# Designing a minibinder against phosphoheptose isomerase

The target is phosphoheptose isomerase: MSQRYCVDIDGTICTPTVGRDYHKAEPWQDRIKVLNKLYDEGNYIIYFTARAMGRFSDHPHSIASVKAEAVLFELTEKQLNDWGVKYHELIMGKPHADYFIDDKAWPDKVFFNDKR

Starting binder: SVRELRRVARSVKGPEGRAEARKVRQELVEHVDAIPSGDGSAAAALVRFIRRAMQRLRRAARRDRRAAQ

This is the structural model for those sequences.
């Protein structure tokens, strides 16, 4: 049965970013392989990122997400493609937050340990 | 709507579509920045921009499909 996965980028499939140095992110290929296998099995894979949303946090969310997309969508798309990441959607505009609380949340360390 | 325009811009994958989407994203920033001014003409301009930008993206995607055939 196919499922839909919504997956973070920085600190999840690549190294976390310090400051605004997103171009320096290095991929975690072992994790990318797990998600690519889910893609190959017919699941729908969405990457959803908060990139630049902190930079534009002084704007309403709708405006911040437009700005974040304008500055980083192409870089992020190129990185995913260069890393061999398979996906259906890349979505900018994830809220800038310290914590995400969600009944469907799967901590990355638990998810990737279970899929070894 | 802005949401639909962004979705279409994200979906284009060929070289013409991507180049057009980059321009659309940059232009969209200018239009959304104008809305909080309370200028009624900014809202009308945004509506016109969305309509024309959608057409631009569709034309670019069509050119990419033809080039791939």

All structures and binding outcomes here are predicted by computation, and none is measured in a laboratory.

## Where helices 1 and 2 meet the target

Q: In round 1, is the binder variant p.Arg6Lys/p.Arg25Lys predicted to bind more weakly or more strongly than the starting design?

A: Far more weakly, and no reliable placement on the target emerges. Before the edits, binder Arg6 in helix 1 hydrogen-bonds to target Ser65, rests on Val66 and forms a salt bridge with Glu69. Binder Arg25 in helix 2 lies across target Glu69, Ala70 and Phe73. Lysine keeps the charge, so arginine's reach or flat tip may matter. The start remains the parent, meaning the best design so far.

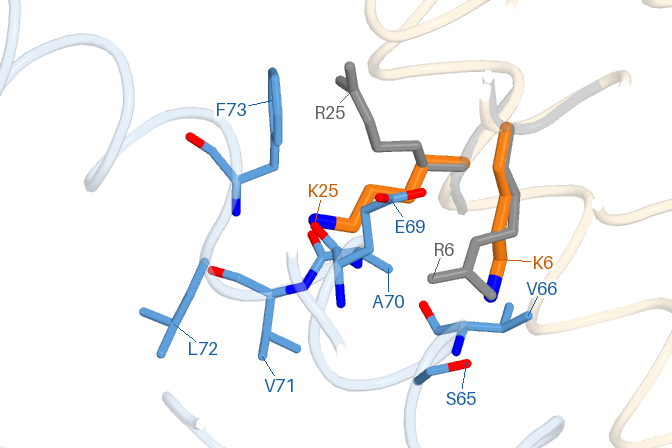
Edits p.Arg6Lys/p.Arg25Lys overlaid on the parent's pose, with old side chains gray, new ones orange, and target residues, including Ser65, Glu69 and Phe73, blue. In every panel, a dashed line is a polar contact in that particular model; the text follows the consensus of the predictions, so the two can differ.

Q: In round 2, p.Arg10Leu/p.Arg25Gln/p.Val29Ala and the parent are predicted to bind about equally. True or false?

A: False; the variant is predicted to bind far worse. Leucine cannot form binder Arg10's salt bridge to target Glu69, and smaller residues at 25 and 29 offer less surface to the target helix. With no dependable complex, the blame cannot be divided.

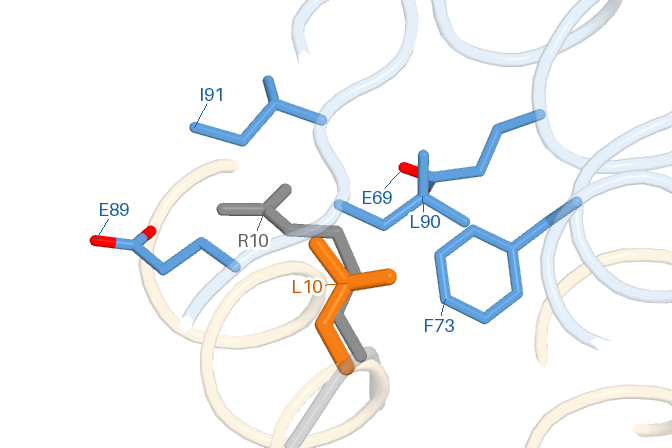
Edit p.Arg10Leu overlaid on the parent's pose, near target Glu69 and Phe73.

Q: Could you tell me whether round 3, p.Arg6Ala/p.Leu28Lys, loses or gains predicted affinity?

A: It loses a great deal, and its position becomes uncertain. Alanine removes binder Arg6's polar contacts, while lysine puts a charge where binder Leu28 meets the target's nonpolar Val66. Either could hurt.

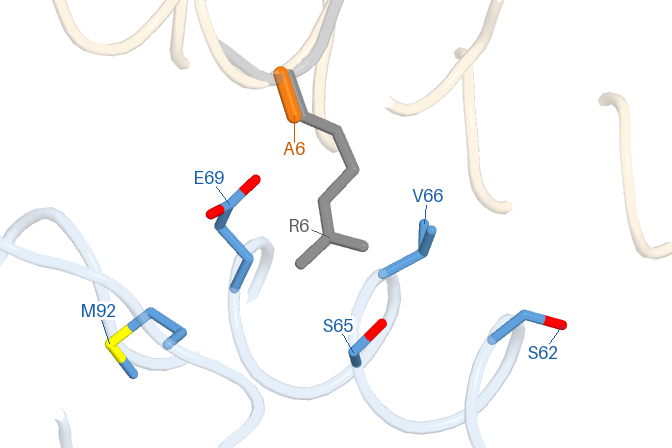
Edit p.Arg6Ala overlaid on the parent's pose, near target Ser65, Val66 and Glu69.

## The target surface from Pro60 to Glu69

Q: In round 4, does p.Pro36His/p.Leu46Gln tighten or loosen the modelled complex?

A: It tightens it, and this variant becomes the parent. Binder Pro36, at the end of helix 2, only grazes target Ile63, whereas the histidine ring rests against both Pro60 and Ile63. Binder position 46, in helix 3, has no lasting contact before or after. The added packing is a plausible cause, though neither edit is tested alone.

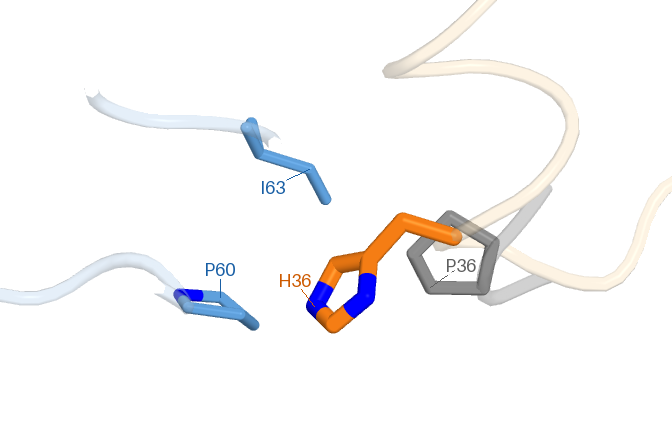
Edit p.Pro36His beside target Pro60 and Ile63.

Q: Rank round 5, p.Arg6Phe/p.Leu28Phe, against the parent: which is predicted to bind more strongly?

A: The parent, by far; the variant finds no convincing fit. Both original residues touch target Val66. Two rigid rings may crowd that spot, and phenylalanine cannot supply arginine's bonds to target Ser65 and Glu69.

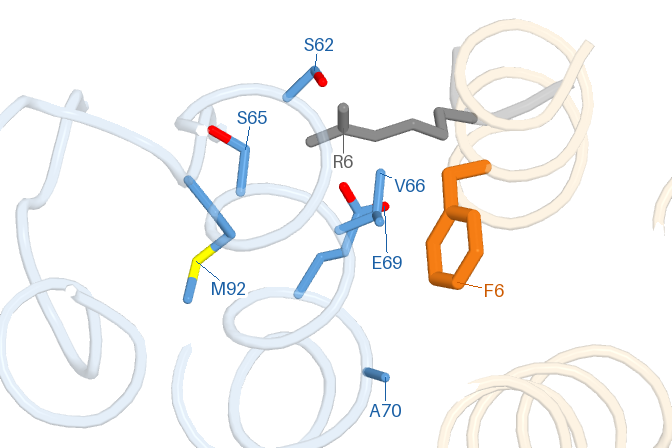
Edit p.Arg6Phe near target Ser65, Val66 and Glu69.

Q: Would round 6, p.Arg6Tyr/p.Val12Asn/p.Gln26Val, be expected to bind more weakly or more strongly than the parent?

A: Far more weakly. Binder Tyr6 lies against target Val66 and Glu69 but lacks arginine's hydrogen bonds and salt bridge, a likely cost. Binder Asn12 loses a faint contact with target Glu77, and position 26 still just brushes target Ala70. Target Glu69 gains a salt bridge from binder Arg25 but loses packing from Arg10.

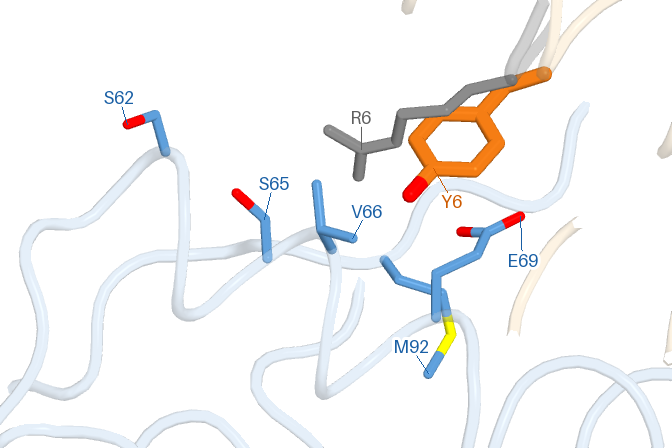
Edit p.Arg6Tyr near target Ser65, Val66 and Glu69.

## Helix 2 and its neighbours

Q: In round 7, p.Glu20Met/p.Ser41Asp/p.Ala53Met matches the parent in predicted binding. True or false?

A: False; it does worse. These positions in binder helices 2 and 3 have no persistent target contact before or after, so contacts do not explain the loss.

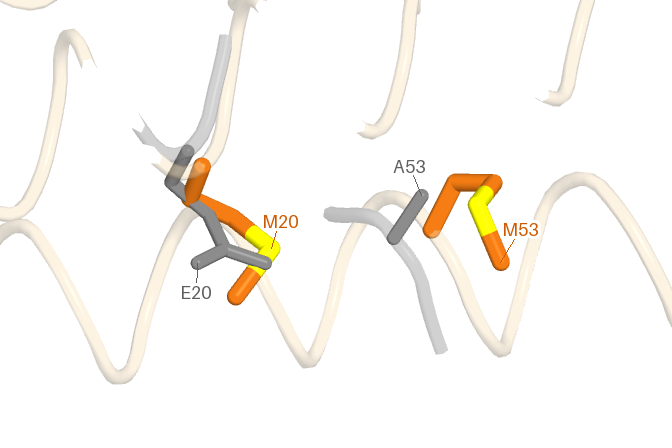
Edits p.Glu20Met/p.Ala53Met, with no target residue close enough to draw.

Q: Does round 8, p.Val29Ile/p.His36Phe, lose or gain predicted affinity?

A: It loses affinity. Binder Val29 sits on target Val66 and Lys67, while the larger isoleucine shifts to Lys67 and Ala70. Binder Phe36 keeps histidine's partners but lacks its polar nitrogens. Extra hydrophobic bulk alone seems not to help.

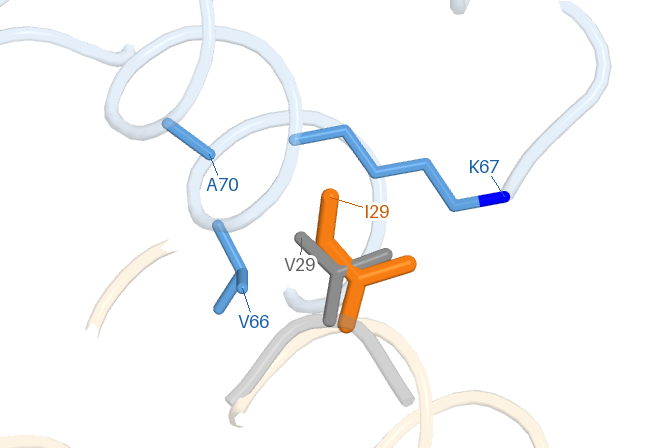
Edit p.Val29Ile with target Val66, Lys67 and Ala70.

Q: In round 9, does p.Arg6His/p.Arg25Gln/p.Leu28Gln tighten or loosen the modelled complex?

A: It loosens it greatly, leaving no trustworthy arrangement. The binder gives up two long, positive side chains near target Glu69, and its leucine against target Val66 turns polar. Poorer reach and charge matching may contribute.

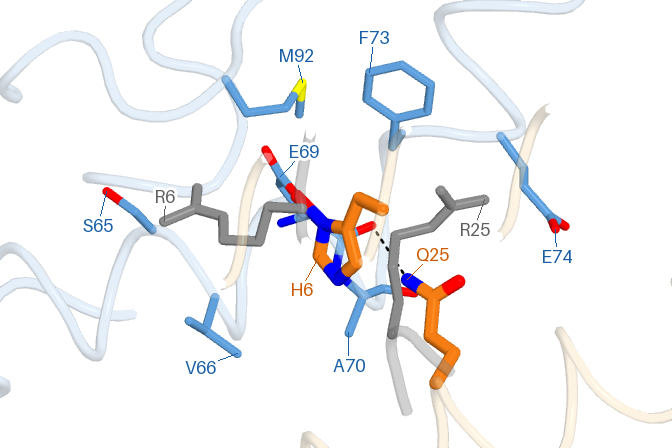
Edits p.Arg6His/p.Arg25Gln near target Ser65, Glu69 and Phe73.

Q: Which ranks higher for predicted binding in round 10, p.Arg6Val/p.Arg10Lys/p.Val32Trp or the parent?

A: The parent, by a wide margin; the variant cannot be placed reliably. Both binder arginines that pair with target Glu69 are replaced, and tryptophan may be too large where binder Val32 fits against target Ile63 and Val66.

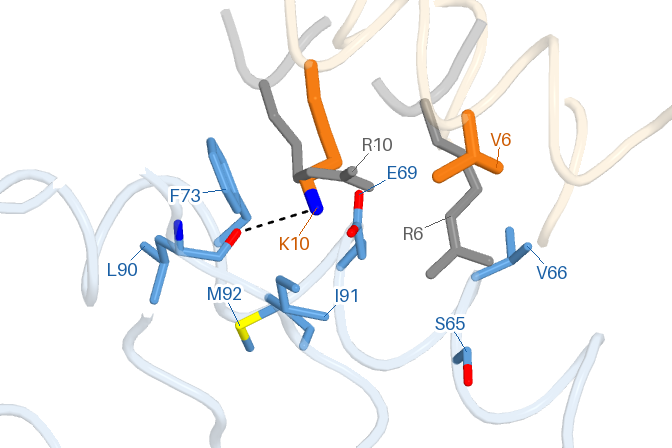
Edits p.Arg6Val/p.Arg10Lys near target Ser65, Glu69 and Phe73.

## Around target Glu69, Phe73 and Glu77

Q: Is round 11, p.Arg10Leu/p.Val29Ile, expected to bind more weakly or more strongly than the parent?

A: Far more weakly. Binder Leu10 still touches target Glu69 and Phe73 but forms no salt bridge, and binder Ile29 again leaves target Val66 for Ala70. Binder Arg25 also comes off target Phe73 and pairs with Glu74. The loss exceeds that of round 8, which shares Ile29, hinting that leucine suits position 10 poorly.

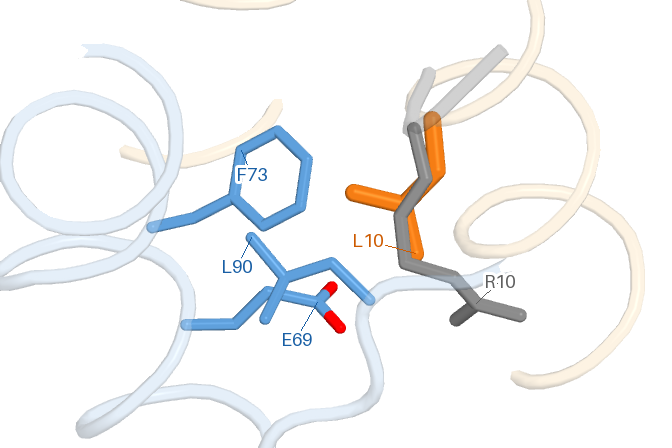
Edit p.Arg10Leu beside target Glu69, Phe73 and Leu90.

Q: In round 12, p.Arg10Leu/p.Asp33Phe and the parent have about equal computed affinity. True or false?

A: False; the variant is far worse, with no clear bound position. In the parent, binder Arg10 pairs with target Glu69 and binder Asp33 with target Lys67. Nonpolar replacements answer neither charge, which probably contributes.

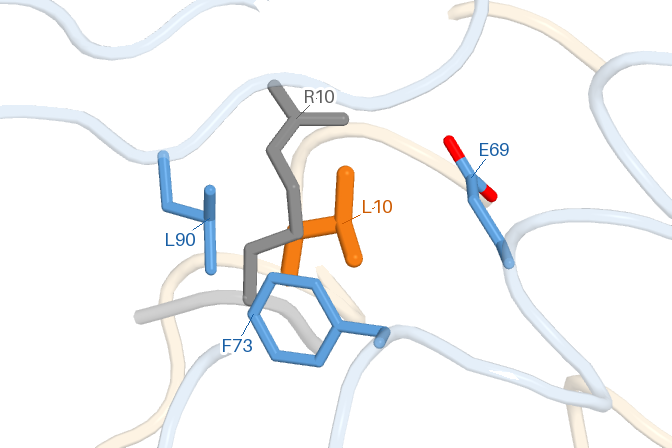
Edit p.Arg10Leu with target Glu69, Phe73 and Leu90.

Q: Could you say whether round 13, p.Val12Ile/p.Lys13Gln/p.Arg18Tyr, loses or gains predicted affinity?

A: It loses heavily. Binder Lys13 in the loop and Arg18 in helix 2 both form salt bridges with target Glu77. Afterwards, binder Ile12 and Gln13 have no stable contact, and Tyr18 instead packs against and hydrogen-bonds to target Glu74. That apparently cannot repay the loss at Glu77.

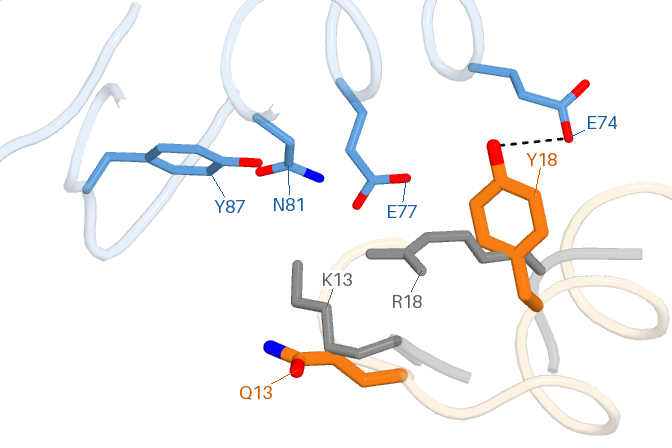
Edits p.Lys13Gln/p.Arg18Tyr near target Glu74 and Glu77.

Q: In round 14, does p.Arg10His/p.Arg18His tighten or loosen the modelled complex?

A: It loosens it. Binder His10 keeps the packing against target Glu69 and Phe73, and hydrogen-bonds to Glu69 and the Leu90 backbone. Binder His18 scarcely reaches target Glu77. Both salt bridges go, suggesting that short, mostly neutral histidine is an incomplete substitute on this acidic surface.

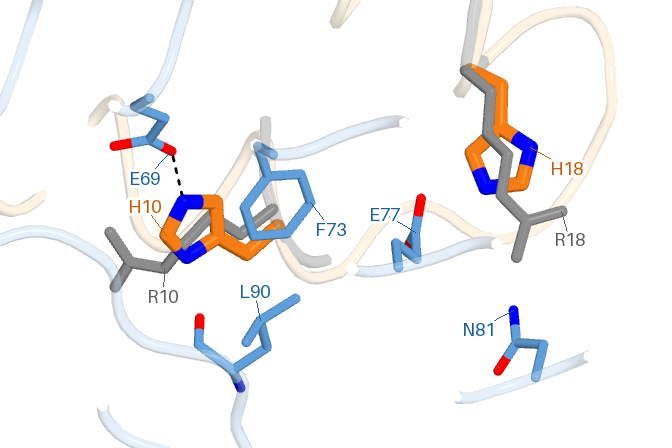
Edits p.Arg10His/p.Arg18His with target Glu69, Phe73, Glu77 and Leu90.

Q: Rank round 15, p.Arg6Asp/p.Arg10Leu/p.Leu28Ala, against the parent: which is the stronger predicted binder?

A: The parent, by far, and the variant has no credible placement. Binder Asp6 may repel target Glu69, which also loses its partner Arg10, while binder Ala28 offers little to target Val66.

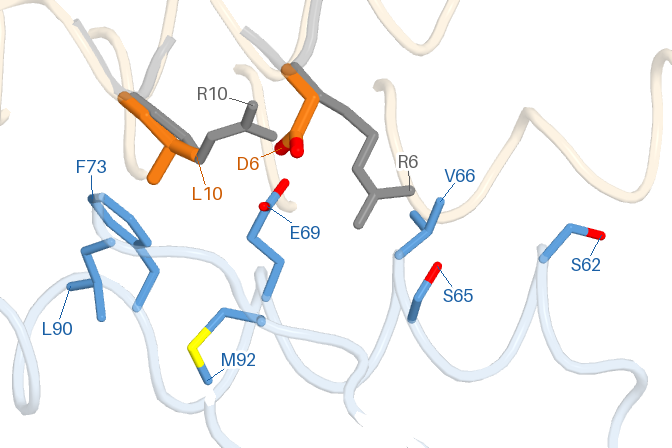
Edits p.Arg6Asp/p.Arg10Leu overlaid on the parent's pose, near target Ser65, Glu69 and Phe73.

Q: Would round 16, p.Arg10Lys/p.Arg25Lys/p.Leu28Tyr, bind more weakly or more strongly than the parent in the model?

A: Far more weakly, without a well-defined complex. As in round 1, keeping the charge is not enough. Both binder arginines lie against target Phe73, which lysine may cover less well, though the bulky tyrosine near target Val66 could also be responsible.

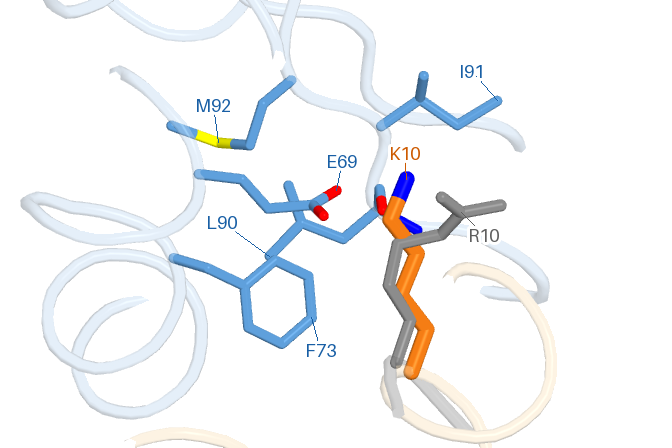
Edit p.Arg10Lys overlaid on the parent's pose, near target Glu69 and Phe73.

## The helix 2 face and the periphery

Q: In round 17, p.Val29Tyr/p.Val32Met is predicted to bind about as well as the parent. True or false?

A: False; it fares worse. Binder Tyr29 keeps target Lys67 and reaches Phe56, Ala70 and Val71, but leaves Val66. Binder Met32 retains target Ile63 and Val66. Despite the wider contact, the compact valines appear to fit better.

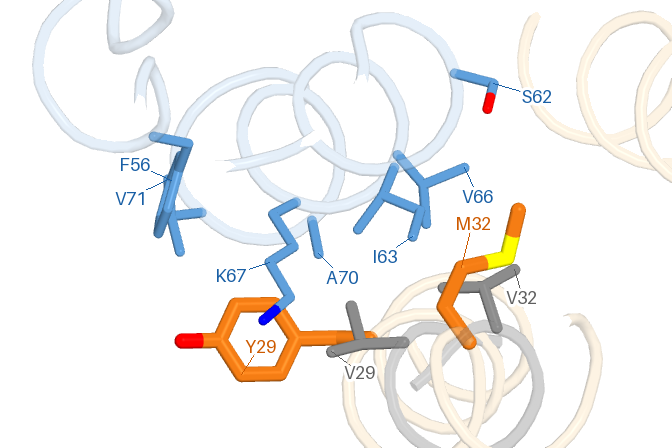
Edits p.Val29Tyr/p.Val32Met among target Phe56, Ile63, Val66, Lys67 and Ala70.

Q: Does round 18, p.Ser1Gly/p.Val8Leu/p.Ile35Val, lose or gain predicted affinity?

A: It gains affinity and becomes the parent. The edits sit at the binder's N-terminus, in helix 1 and in helix 2, and none of these positions holds a target contact before or after. An effect on the binder's own fold is possible, but the contacts give no explanation.

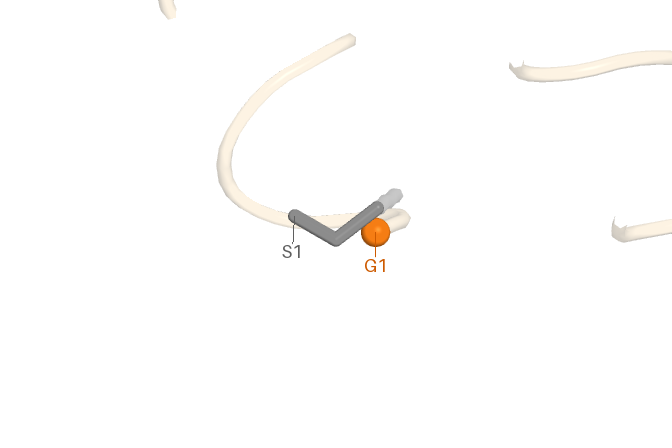
Edit p.Ser1Gly, with no target residue near enough to show.

Q: In round 19, does p.Arg22Trp/p.Leu28Asn tighten or loosen the modelled complex?

A: Neither; it is about the same, and the parent stays. Binder Trp22 leans on target Glu74 in place of a salt bridge, which binder Arg25 now supplies, perhaps compensating. Binder Asn28 still touches target Val66. Binder Arg10 loses its contacts with target Glu69, so that pairing seems dispensable in this setting.

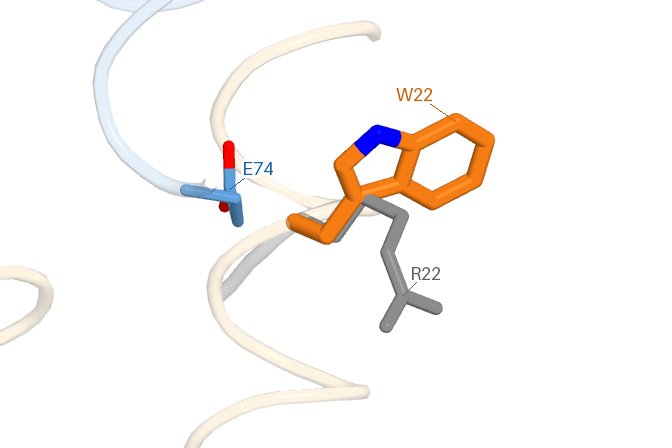
Edit p.Arg22Trp beside target Glu74.

## The whole interface

The best design comes from round 18 and carries p.Ser1Gly/p.Val8Leu/p.Ile35Val/p.Pro36His/p.Leu46Gln. It is predicted to bind far better than the start, with a confidently modelled interface.

Final binder: GVRELRRLARSVKGPEGRAEARKVRQELVEHVDAVHSGDGSAAAAQVRFIRRAMQRLRRAARRDRRAAQ

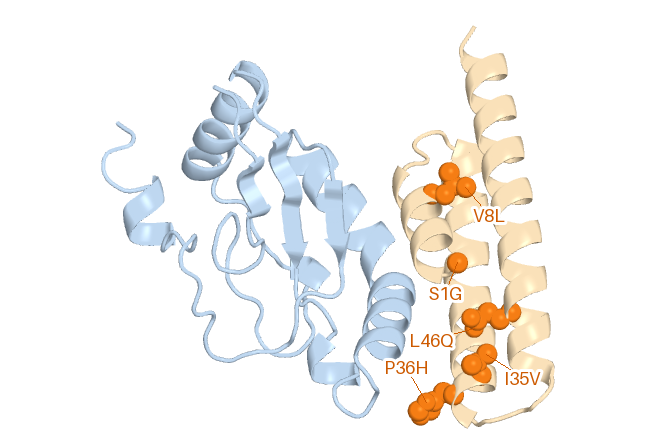
The final complex, with the target pale blue, the binder pale orange, and side chains that differ from the start as orange spheres.

The predictions favor long, positive side chains facing the target's acidic helix. Binder Arg6 engages target Ser65, Val66 and Glu69, binder Arg10 and Arg25 cover target Glu69 and Phe73, and binder Lys13 and Arg18 pair with target Glu77. Every variant replacing one of these fares worse, even with lysine for arginine, although each also carries other edits. Binder Asp33 supplies the opposite charge for target Lys67.

Against target Ile63, Val66 and Lys67, the predictions favor compact valines at binder positions 29 and 32, with histidine at 36 extending the packing to target Pro60. Binder positions 22 and 28 look more tolerant, and positions away from the interface can matter in either direction. The changes to avoid are shortening or neutralizing the binder residues around target Glu69, Phe73 and Glu77, and enlarging the two valines.